A binder for this site on the Bll0869 protein from Bradyrhizobium has to cope with mixed chemistry. Flexible methionines, a phenylalanine and an isoleucine offer a greasy surface, but acidic and basic side chains lie among them, and these are costly to take out of water without a partner. The structures and outcomes described here all came from a structural model, so they are plausible predictions that no experiment has checked.

Target sequence: MLRTTLALVVIATIPGRTSYAQQRPLTDAEKKIITSTYGSRLKDPLSAQYRWPNLIKAQADAPDYCFQVNAKNSYGGYVGFQTVLGSVTQRNGTVVGYRYKMGAESSSMMNDTASEFCAIGGYRFQ

Starting binder sequence: MNFDDVQFDELSDRQIRILRRHMAKELKKGIPKEEVRELVKFLEKRLKKEPRNRAIKEQLKLLKDYLK

Folding the sequences together gives this model.
């Protein structure tokens, strides 16, 4: 029973582990690390609204990470959610650093590029 | 077109192809050549600091071809 079942189960189980083991939600502390870095790019960081998808490659040292931000412009009006591409630095499975790469900019070409990079990385937004 | 914050050194081959496609699409809109020359100067400065950066090399090829 064990030997026959083991041979069939090994073939069936190897491909299934990658999807779920590679993503996780961010903690509130990790979100603060990102917003304390990214917020310096905003006119009014305290009023900014965020969408936080799961970190997709949760076991990588410096994976790309995408979120959305809805920030106020200089006139106090919200500009709508825009996608931000960056990377997180992890230590012992915890985000300890963040680096902005592109997105939520004045250039539509760069914003479209950031959105496509996020999509191929598995980051989907409503 | 503002590349000051873009981190080209961490792009995969797939990401480099995507960036090249978006830049080519933007250039087809008829970007003023003076604006493209300024971007070339900026990227050449970056390339001197990162001489093996394939993403910068690929973007420079595309931009310089546009200026011909």

The starting design, a 68-residue minibinder, laid its first helix against a helical stretch of the target that presented Met109, Asp112, Thr113, Glu116, Phe117 and Ile120. The binder's N-terminal loop reached the target's Met110, Arg41, and the strand carrying Arg99 and Lys101. All mutations were in the binder, and each trial was built on, and compared with, the best design so far.

Trial 1 was p.Arg14Lys + p.Gln15Arg, in the first helix. Arg14 had rested against the target's Ile120, while Gln15 hydrogen-bonded to its Asp64 and lay against its Phe117. The pair was predicted to diminish binding sharply and was dropped. The model could not place the variant reliably. A long, charged arginine may have been hard to accommodate beside Phe117, but this trial could not separate the mutations.

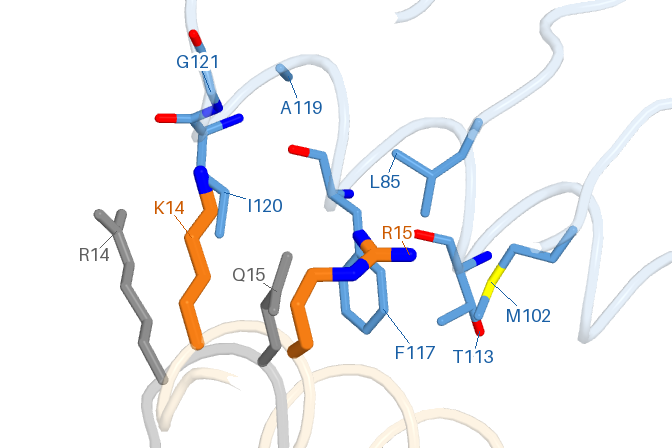
Binder mutations p.Arg14Lys + p.Gln15Arg, overlaid on the earlier design's pose, with old side chains in gray, new ones in orange and target residues, including Phe117 and Ile120, in blue. In every panel, a dashed line is a polar contact in that particular model; a bond that most other predictions lack is treated as absent in the text.

Trial 2 combined p.Asp5Ser + p.Leu19Lys. In the loop, Asp5 had formed a salt bridge with the target's Arg41; in the helix, Leu19 had touched the target's Thr113. Binding was predicted to diminish, so neither was kept. No dependable pose emerged. Serine cannot form a salt bridge, and lysine brought a charge toward a largely nonpolar surface, so either could have been responsible.

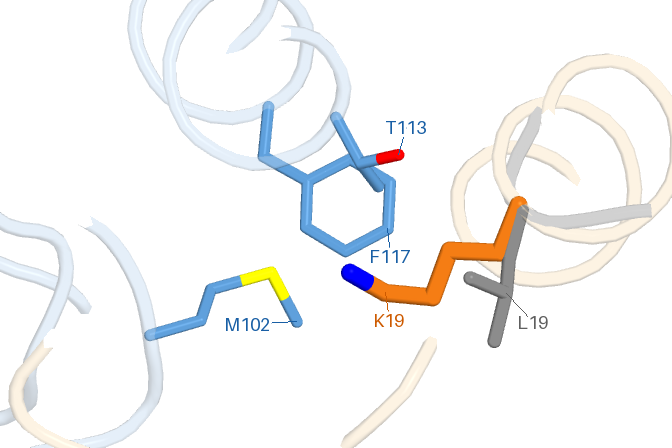
The p.Leu19Lys mutation, overlaid on the earlier pose, near the target's Met102, Thr113 and Phe117.

In trial 3, p.Glu10Met + p.Leu19Ala replaced the loop glutamate that paired with the target's Arg99 and Lys101, along with the same leucine beside Thr113. The model predicted greatly diminished binding, and the starting design stood. The variant's position on the target was uncertain. Methionine offers nothing to a positive charge and alanine covers less surface than leucine, so electrostatics and packing may both have suffered.

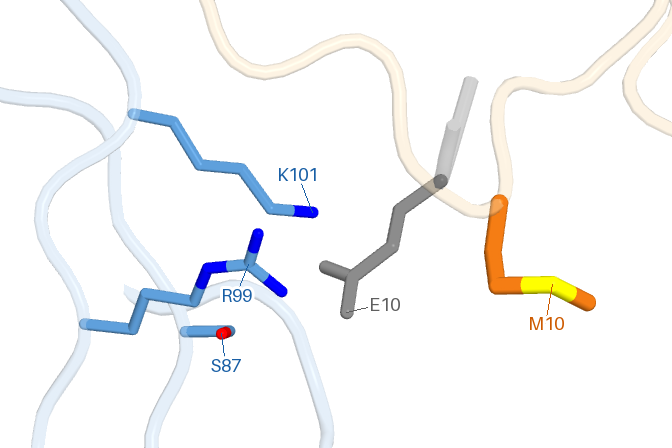
The p.Glu10Met mutation with the target's Ser87, Arg99 and Lys101.

Trial 4, p.Gln7Gly, removed a loop side chain that had leaned on the target's Lys101. This was predicted to diminish binding and was set aside. The complex was too uncertain for contacts to be read. Besides giving up the side chain, glycine frees the backbone, which may have made the loop harder to hold in place.

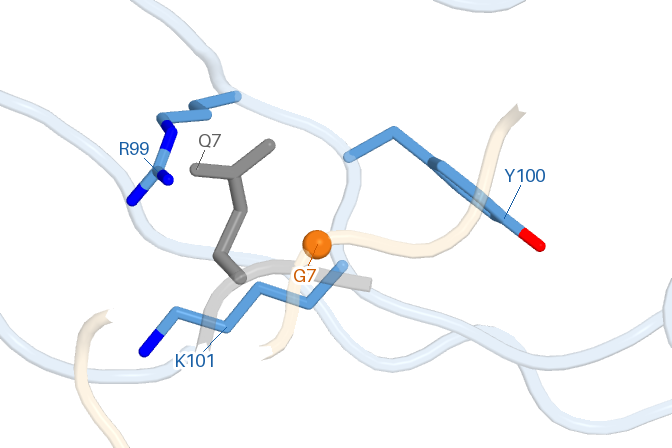
The p.Gln7Gly mutation beside the target's Arg99, Tyr100 and Lys101.

Trial 5 tested p.Glu26Arg, farther along the helix, where the glutamate had lain against the target's Met109. The charge reversal was predicted to diminish binding severely and went no further. There was no trustworthy pose, and the old contact did not explain so large an effect. One possibility is that arginine sat poorly near the start of the target's helix, where the backbone tends to favor negative charge.

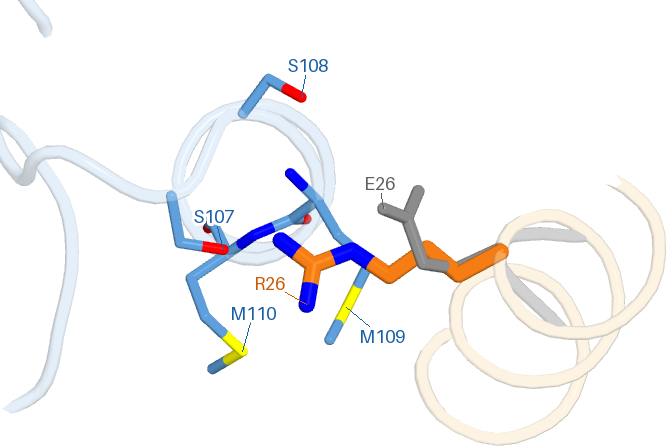
The p.Glu26Arg mutation, superimposed on the earlier pose, with the target's Ser107, Ser108, Met109 and Met110.

Trial 6 paired p.Asp9Glu + p.Gln59Val. Asp9, in the loop, had only grazed the target's Arg99, and Gln59, in the third helix, had no consistent contact with the target. Together they were predicted to boost binding, and the variant became the best design so far. Glu9 lay against the target's Arg99 and Lys101 and formed a salt bridge with Arg99, while Val59 stayed out of the interface. Glutamate's extra reach offered one explanation, but an effect of valine on the binder's own fold was also possible.

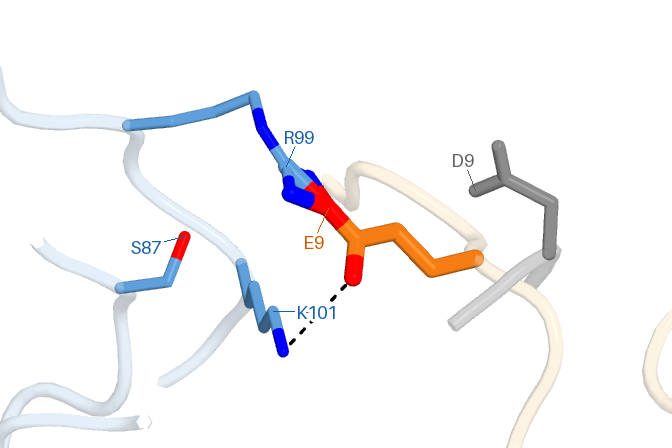
The p.Asp9Glu mutation with the target's Ser87, Arg99 and Lys101.

Trial 7 made p.Arg14Leu, at the helix position next to the target's Ile120. The prediction was diminished binding, and arginine stayed. Leu14 still touched Ile120, so the contacts alone did not account for the loss. This position may have suited a long, flexible chain that could cover the isoleucine while leaving a charged tip in water.

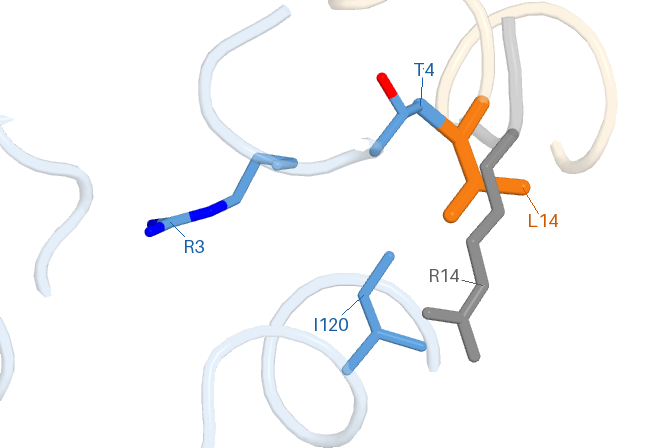
The p.Arg14Leu mutation with the target's Ile120, Arg3 and Thr4.

In trial 8, p.Ile18Tyr changed a helix residue nestled among the target's Glu116, Phe117 and Ile120. It was predicted to diminish binding drastically and was discarded. The model found no convincing arrangement for the complex. A long ring ending in a hydroxyl probably could not fit the space that the compact, nonpolar isoleucine had filled.

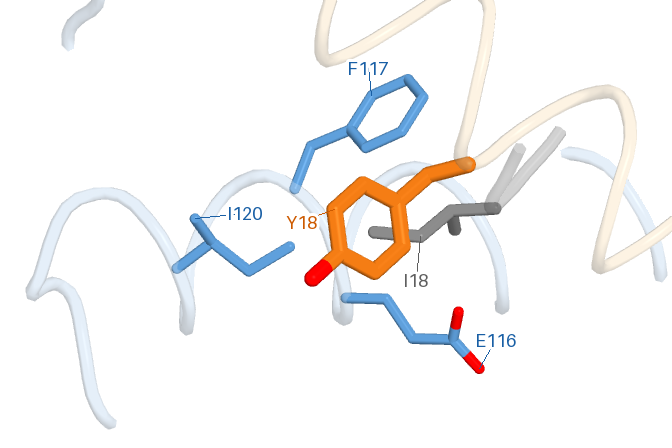
The p.Ile18Tyr mutation among the target's Glu116, Phe117 and Ile120.

Trial 9 brought together p.Phe3Ile + p.Arg14Thr. The loop's Phe3 had covered the target's Met109 and Met110, and Arg14 had met its Ile120. These mutations were predicted to diminish binding, and neither was retained. Ile3 reached only Met110, and Thr14 hardly met Ile120. Both smaller side chains thus covered less nonpolar surface, a likely cause, though their shares could not be told apart.

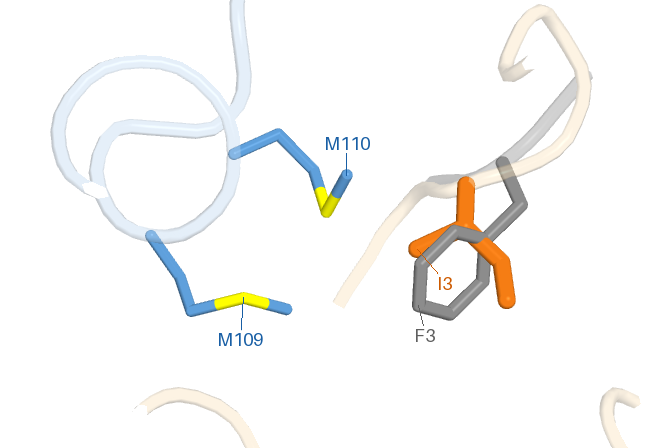
The p.Phe3Ile mutation beside the target's Met109 and Met110.

Trial 10, p.Glu9Asp, restored the original residue where glutamate had contacted the target's Lys101 and paired with its Arg99. Predicted binding was essentially unchanged, and Glu9 remained. Asp9 also formed a salt bridge with Arg99, though without the accompanying packing. Either acid apparently served, which weakened the case for glutamate's reach in trial 6 and hinted that Val59 had contributed, in a way the contacts did not reveal.

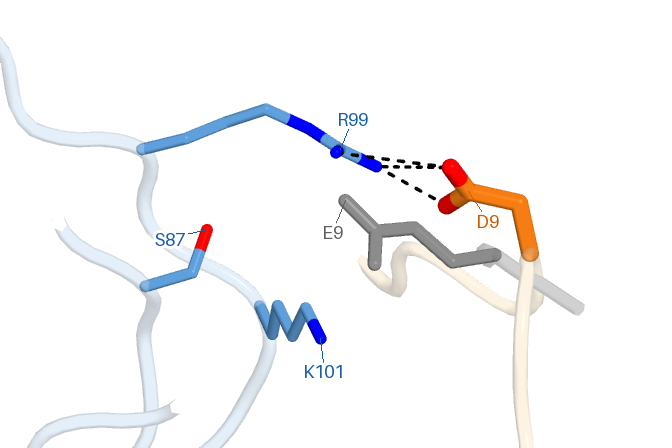
The p.Glu9Asp mutation with the target's Ser87, Arg99 and Lys101.

Trial 11 introduced p.Gln15Phe. In the best design so far, the glutamine's steady contact was with the target's Phe117. The mutation was predicted to diminish binding markedly and was rejected. No reliable pose was obtained. Although two aromatic rings can pack well, this one may have lacked room, as arginine may have in trial 1, and it offered no polar partner to the target's nearby Asp64.

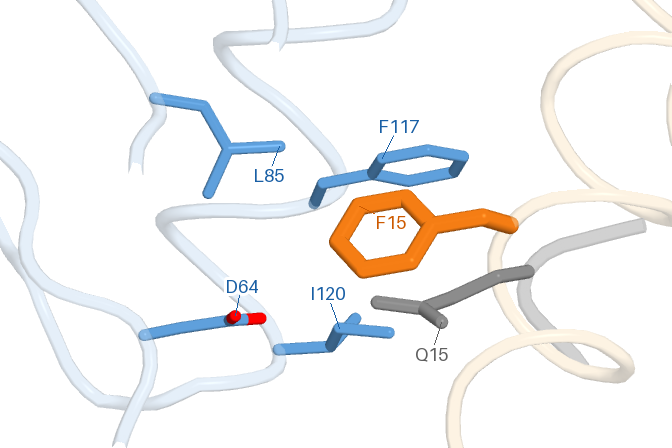
The p.Gln15Phe mutation, placed on the earlier pose, with the target's Asp64, Leu85, Phe117 and Ile120.

Trial 12 was p.Asn2Arg + p.Gln15Trp. Asn2, in the loop, had just brushed the target's Glu105 and Met110, and Gln15 had adjoined its Phe117. Here the model predicted a steep fall in binding, and both were abandoned. The binder's placement was unresolved. Tryptophan fitted the pattern of larger side chains faring poorly at position 15, though a contribution from Arg2 could not be excluded.

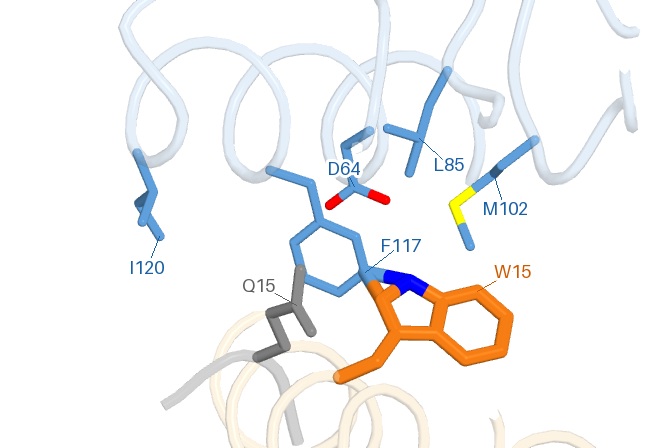
The p.Gln15Trp mutation with the target's Asp64, Leu85, Met102, Phe117 and Ile120.

Trial 13 joined p.Met1Tyr + p.Ile18Thr. The terminal methionine had touched the target's Met109, and Ile18 had sat among its Glu116, Phe117 and Ile120. Binding was predicted to diminish greatly, leaving the best design so far unchanged. Again the model settled on no credible pose. Threonine is branched like isoleucine but smaller and more polar, so it may have filled that space poorly; Tyr1 could also have played a part.

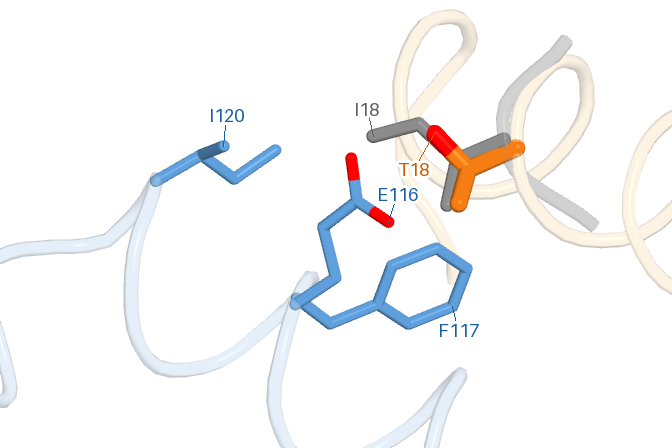
The p.Ile18Thr mutation, overlaid on the earlier pose, among the target's Glu116, Phe117 and Ile120.

Trial 14 tested p.Arg14Lys alone, where arginine had lain against the target's Ile120. It was predicted to boost binding and was carried forward. Lys14 kept that contact, while the binder's Phe3 lost the target's Met109, Val6 lost its Met110, and Glu9 lost the salt bridge to its Arg99. The contacts therefore did not explain the gain. Lysine did preserve the long chain and positive charge that leucine and threonine lacked, and the result pointed to p.Gln15Arg as the likely problem in trial 1.

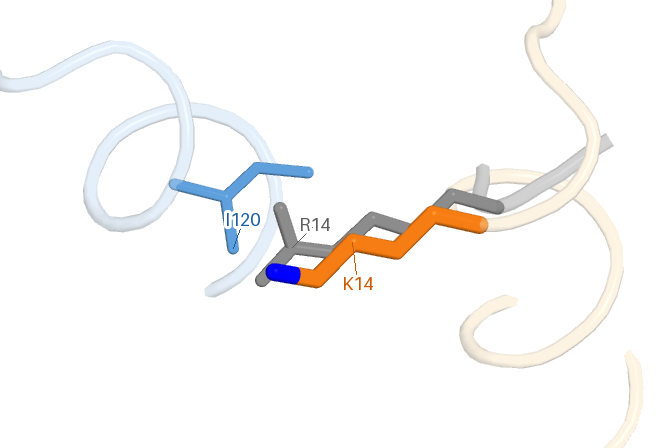
The p.Arg14Lys mutation next to the target's Ile120.

Trial 15 combined p.Leu19Asn + p.Glu26Arg. Leu19 by then only skimmed the target's Thr113 and Phe117, and Glu26 still met its Met109. This combination was predicted to diminish binding heavily and was not pursued. The pose was too uncertain to interpret. Arg26 had produced a similar result by itself, so the trial said little about asparagine at position 19.

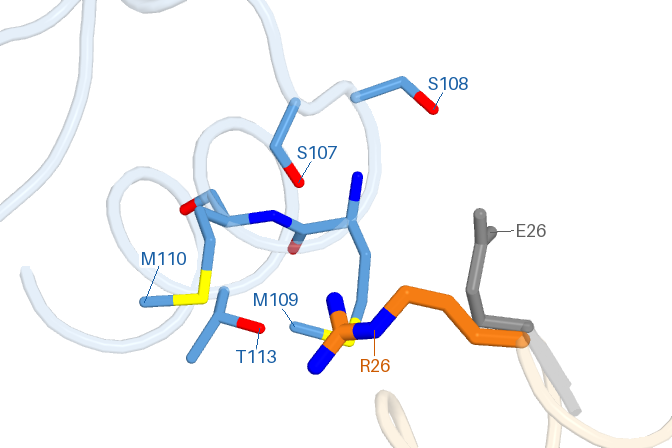
The p.Glu26Arg mutation, laid over the earlier pose, with the target's Ser107, Ser108, Met109, Met110 and Thr113.

In trial 16, p.Asp5Glu + p.Glu10Gln altered the loop's acids. Asp5 at this stage rested on the target's Tyr100, and Glu10 formed salt bridges with its Arg99 and Lys101. The pair was predicted to diminish binding sharply and was dropped. Glu5 made a salt bridge to the target's Arg41, and the binder's Val6 and Gln15 regained their contact with Met110 and hydrogen bond to Asp64, respectively. Gln10, however, had no lasting target contact. As in trial 3, losing the charge at position 10 was a plausible cause, though it was never tested alone.

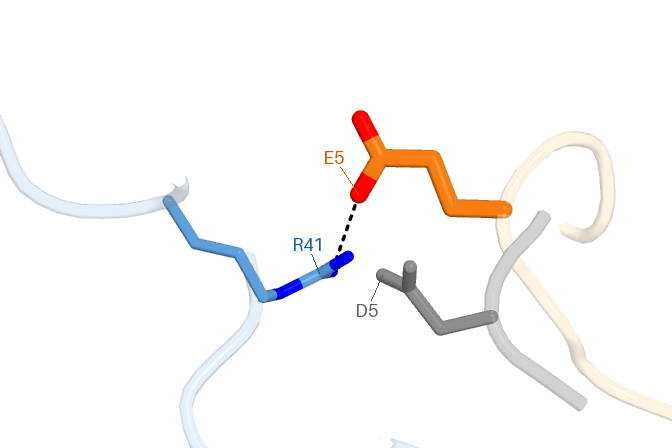
The p.Asp5Glu mutation with the target's Arg41, the old binder being overlaid on the new pose.

Trial 17 was p.Asp5Asn + p.Leu19Phe. Asp5 had lain on the target's Tyr100, and Leu19 had made only glancing contact with its Thr113 and Phe117. These mutations were predicted to boost binding, giving a new best design so far. Asn5 touched the target's Tyr100 and Lys101, and Phe19 reached its Met102, Met109 and Met110. Methionines mold well around aromatic rings, so phenylalanine may have filled space that lysine, alanine and asparagine were ill suited to. Still, neither mutation was isolated.

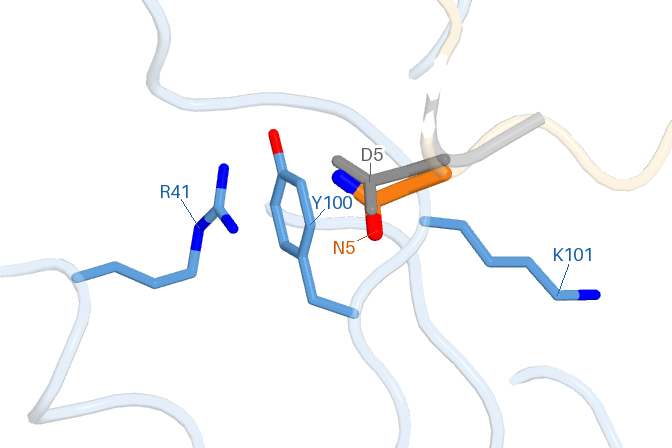
The p.Asp5Asn mutation with the target's Arg41, Tyr100 and Lys101.

Trial 18, p.Leu11Trp, enlarged a loop residue that had sat against the target's Phe117. Binding was predicted to diminish, and leucine was retained. Trp11 contacted both Phe117 and the target's Met102. The binder's Phe3 and Val6 regained the target's Met109 and Met110, respectively, but Val6 lost Met102, and Asn5 left Tyr100 and Lys101. The bulky ring seemed to have won its new contact by displacing the loop.

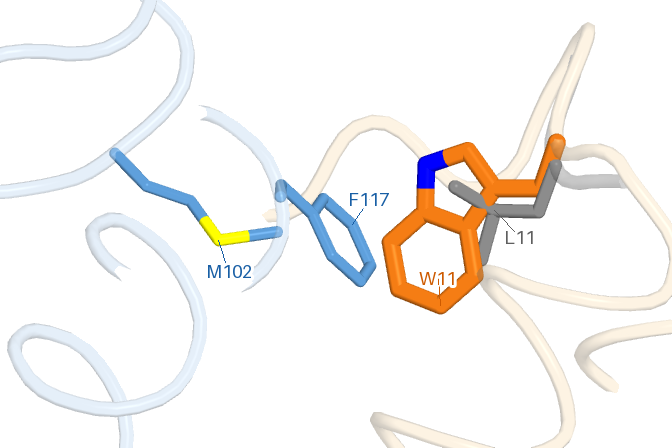
The p.Leu11Trp mutation with the target's Met102 and Phe117.

The best design overall came from trial 17 and carried p.Asp5Asn + p.Asp9Glu + p.Arg14Lys + p.Leu19Phe + p.Gln59Val. Its interface was modelled with confidence, and these mutations together were predicted to boost binding greatly over the starting design.

Final binder sequence: MNFDNVQFEELSDKQIRIFRRHMAKELKKGIPKEEVRELVKFLEKRLKKEPRNRAIKEVLKLLKDYLK

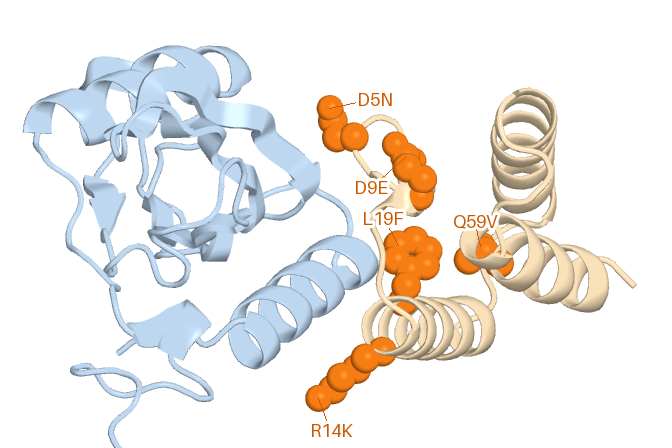
The whole final complex, with the target in pale blue, the binder in pale orange and side chains that differ from the start as orange spheres.

For this target, the predictions favor a helix with closely fitted nonpolar side chains. Binder position 18 suits isoleucine against the target's Phe117 and Ile120, with leucine at 11 and glutamine at 15 also meeting Phe117. The target's methionines appear to welcome phenylalanine at 19 and 3, although both were judged only in paired mutations; the binder's Val6 and Met23 add further cover. Position 14 prefers a long, basic side chain, lysine above arginine, beside the target's Ile120.

Among the polar positions, the predictions favor an acid at 10 facing the target's Lys101, either acid at 9, and glutamate at 26, with asparagine acceptable at 5. The binder's Arg21 and His22 paired with the target's Glu116 in both the starting and final designs but were never varied. The predictions argue against extra bulk at 11, 15 or 18, glycine at 7, leucine at 14 and arginine at 26, and, less certainly, against neutralizing position 10 or putting small or polar side chains at 18 and 19.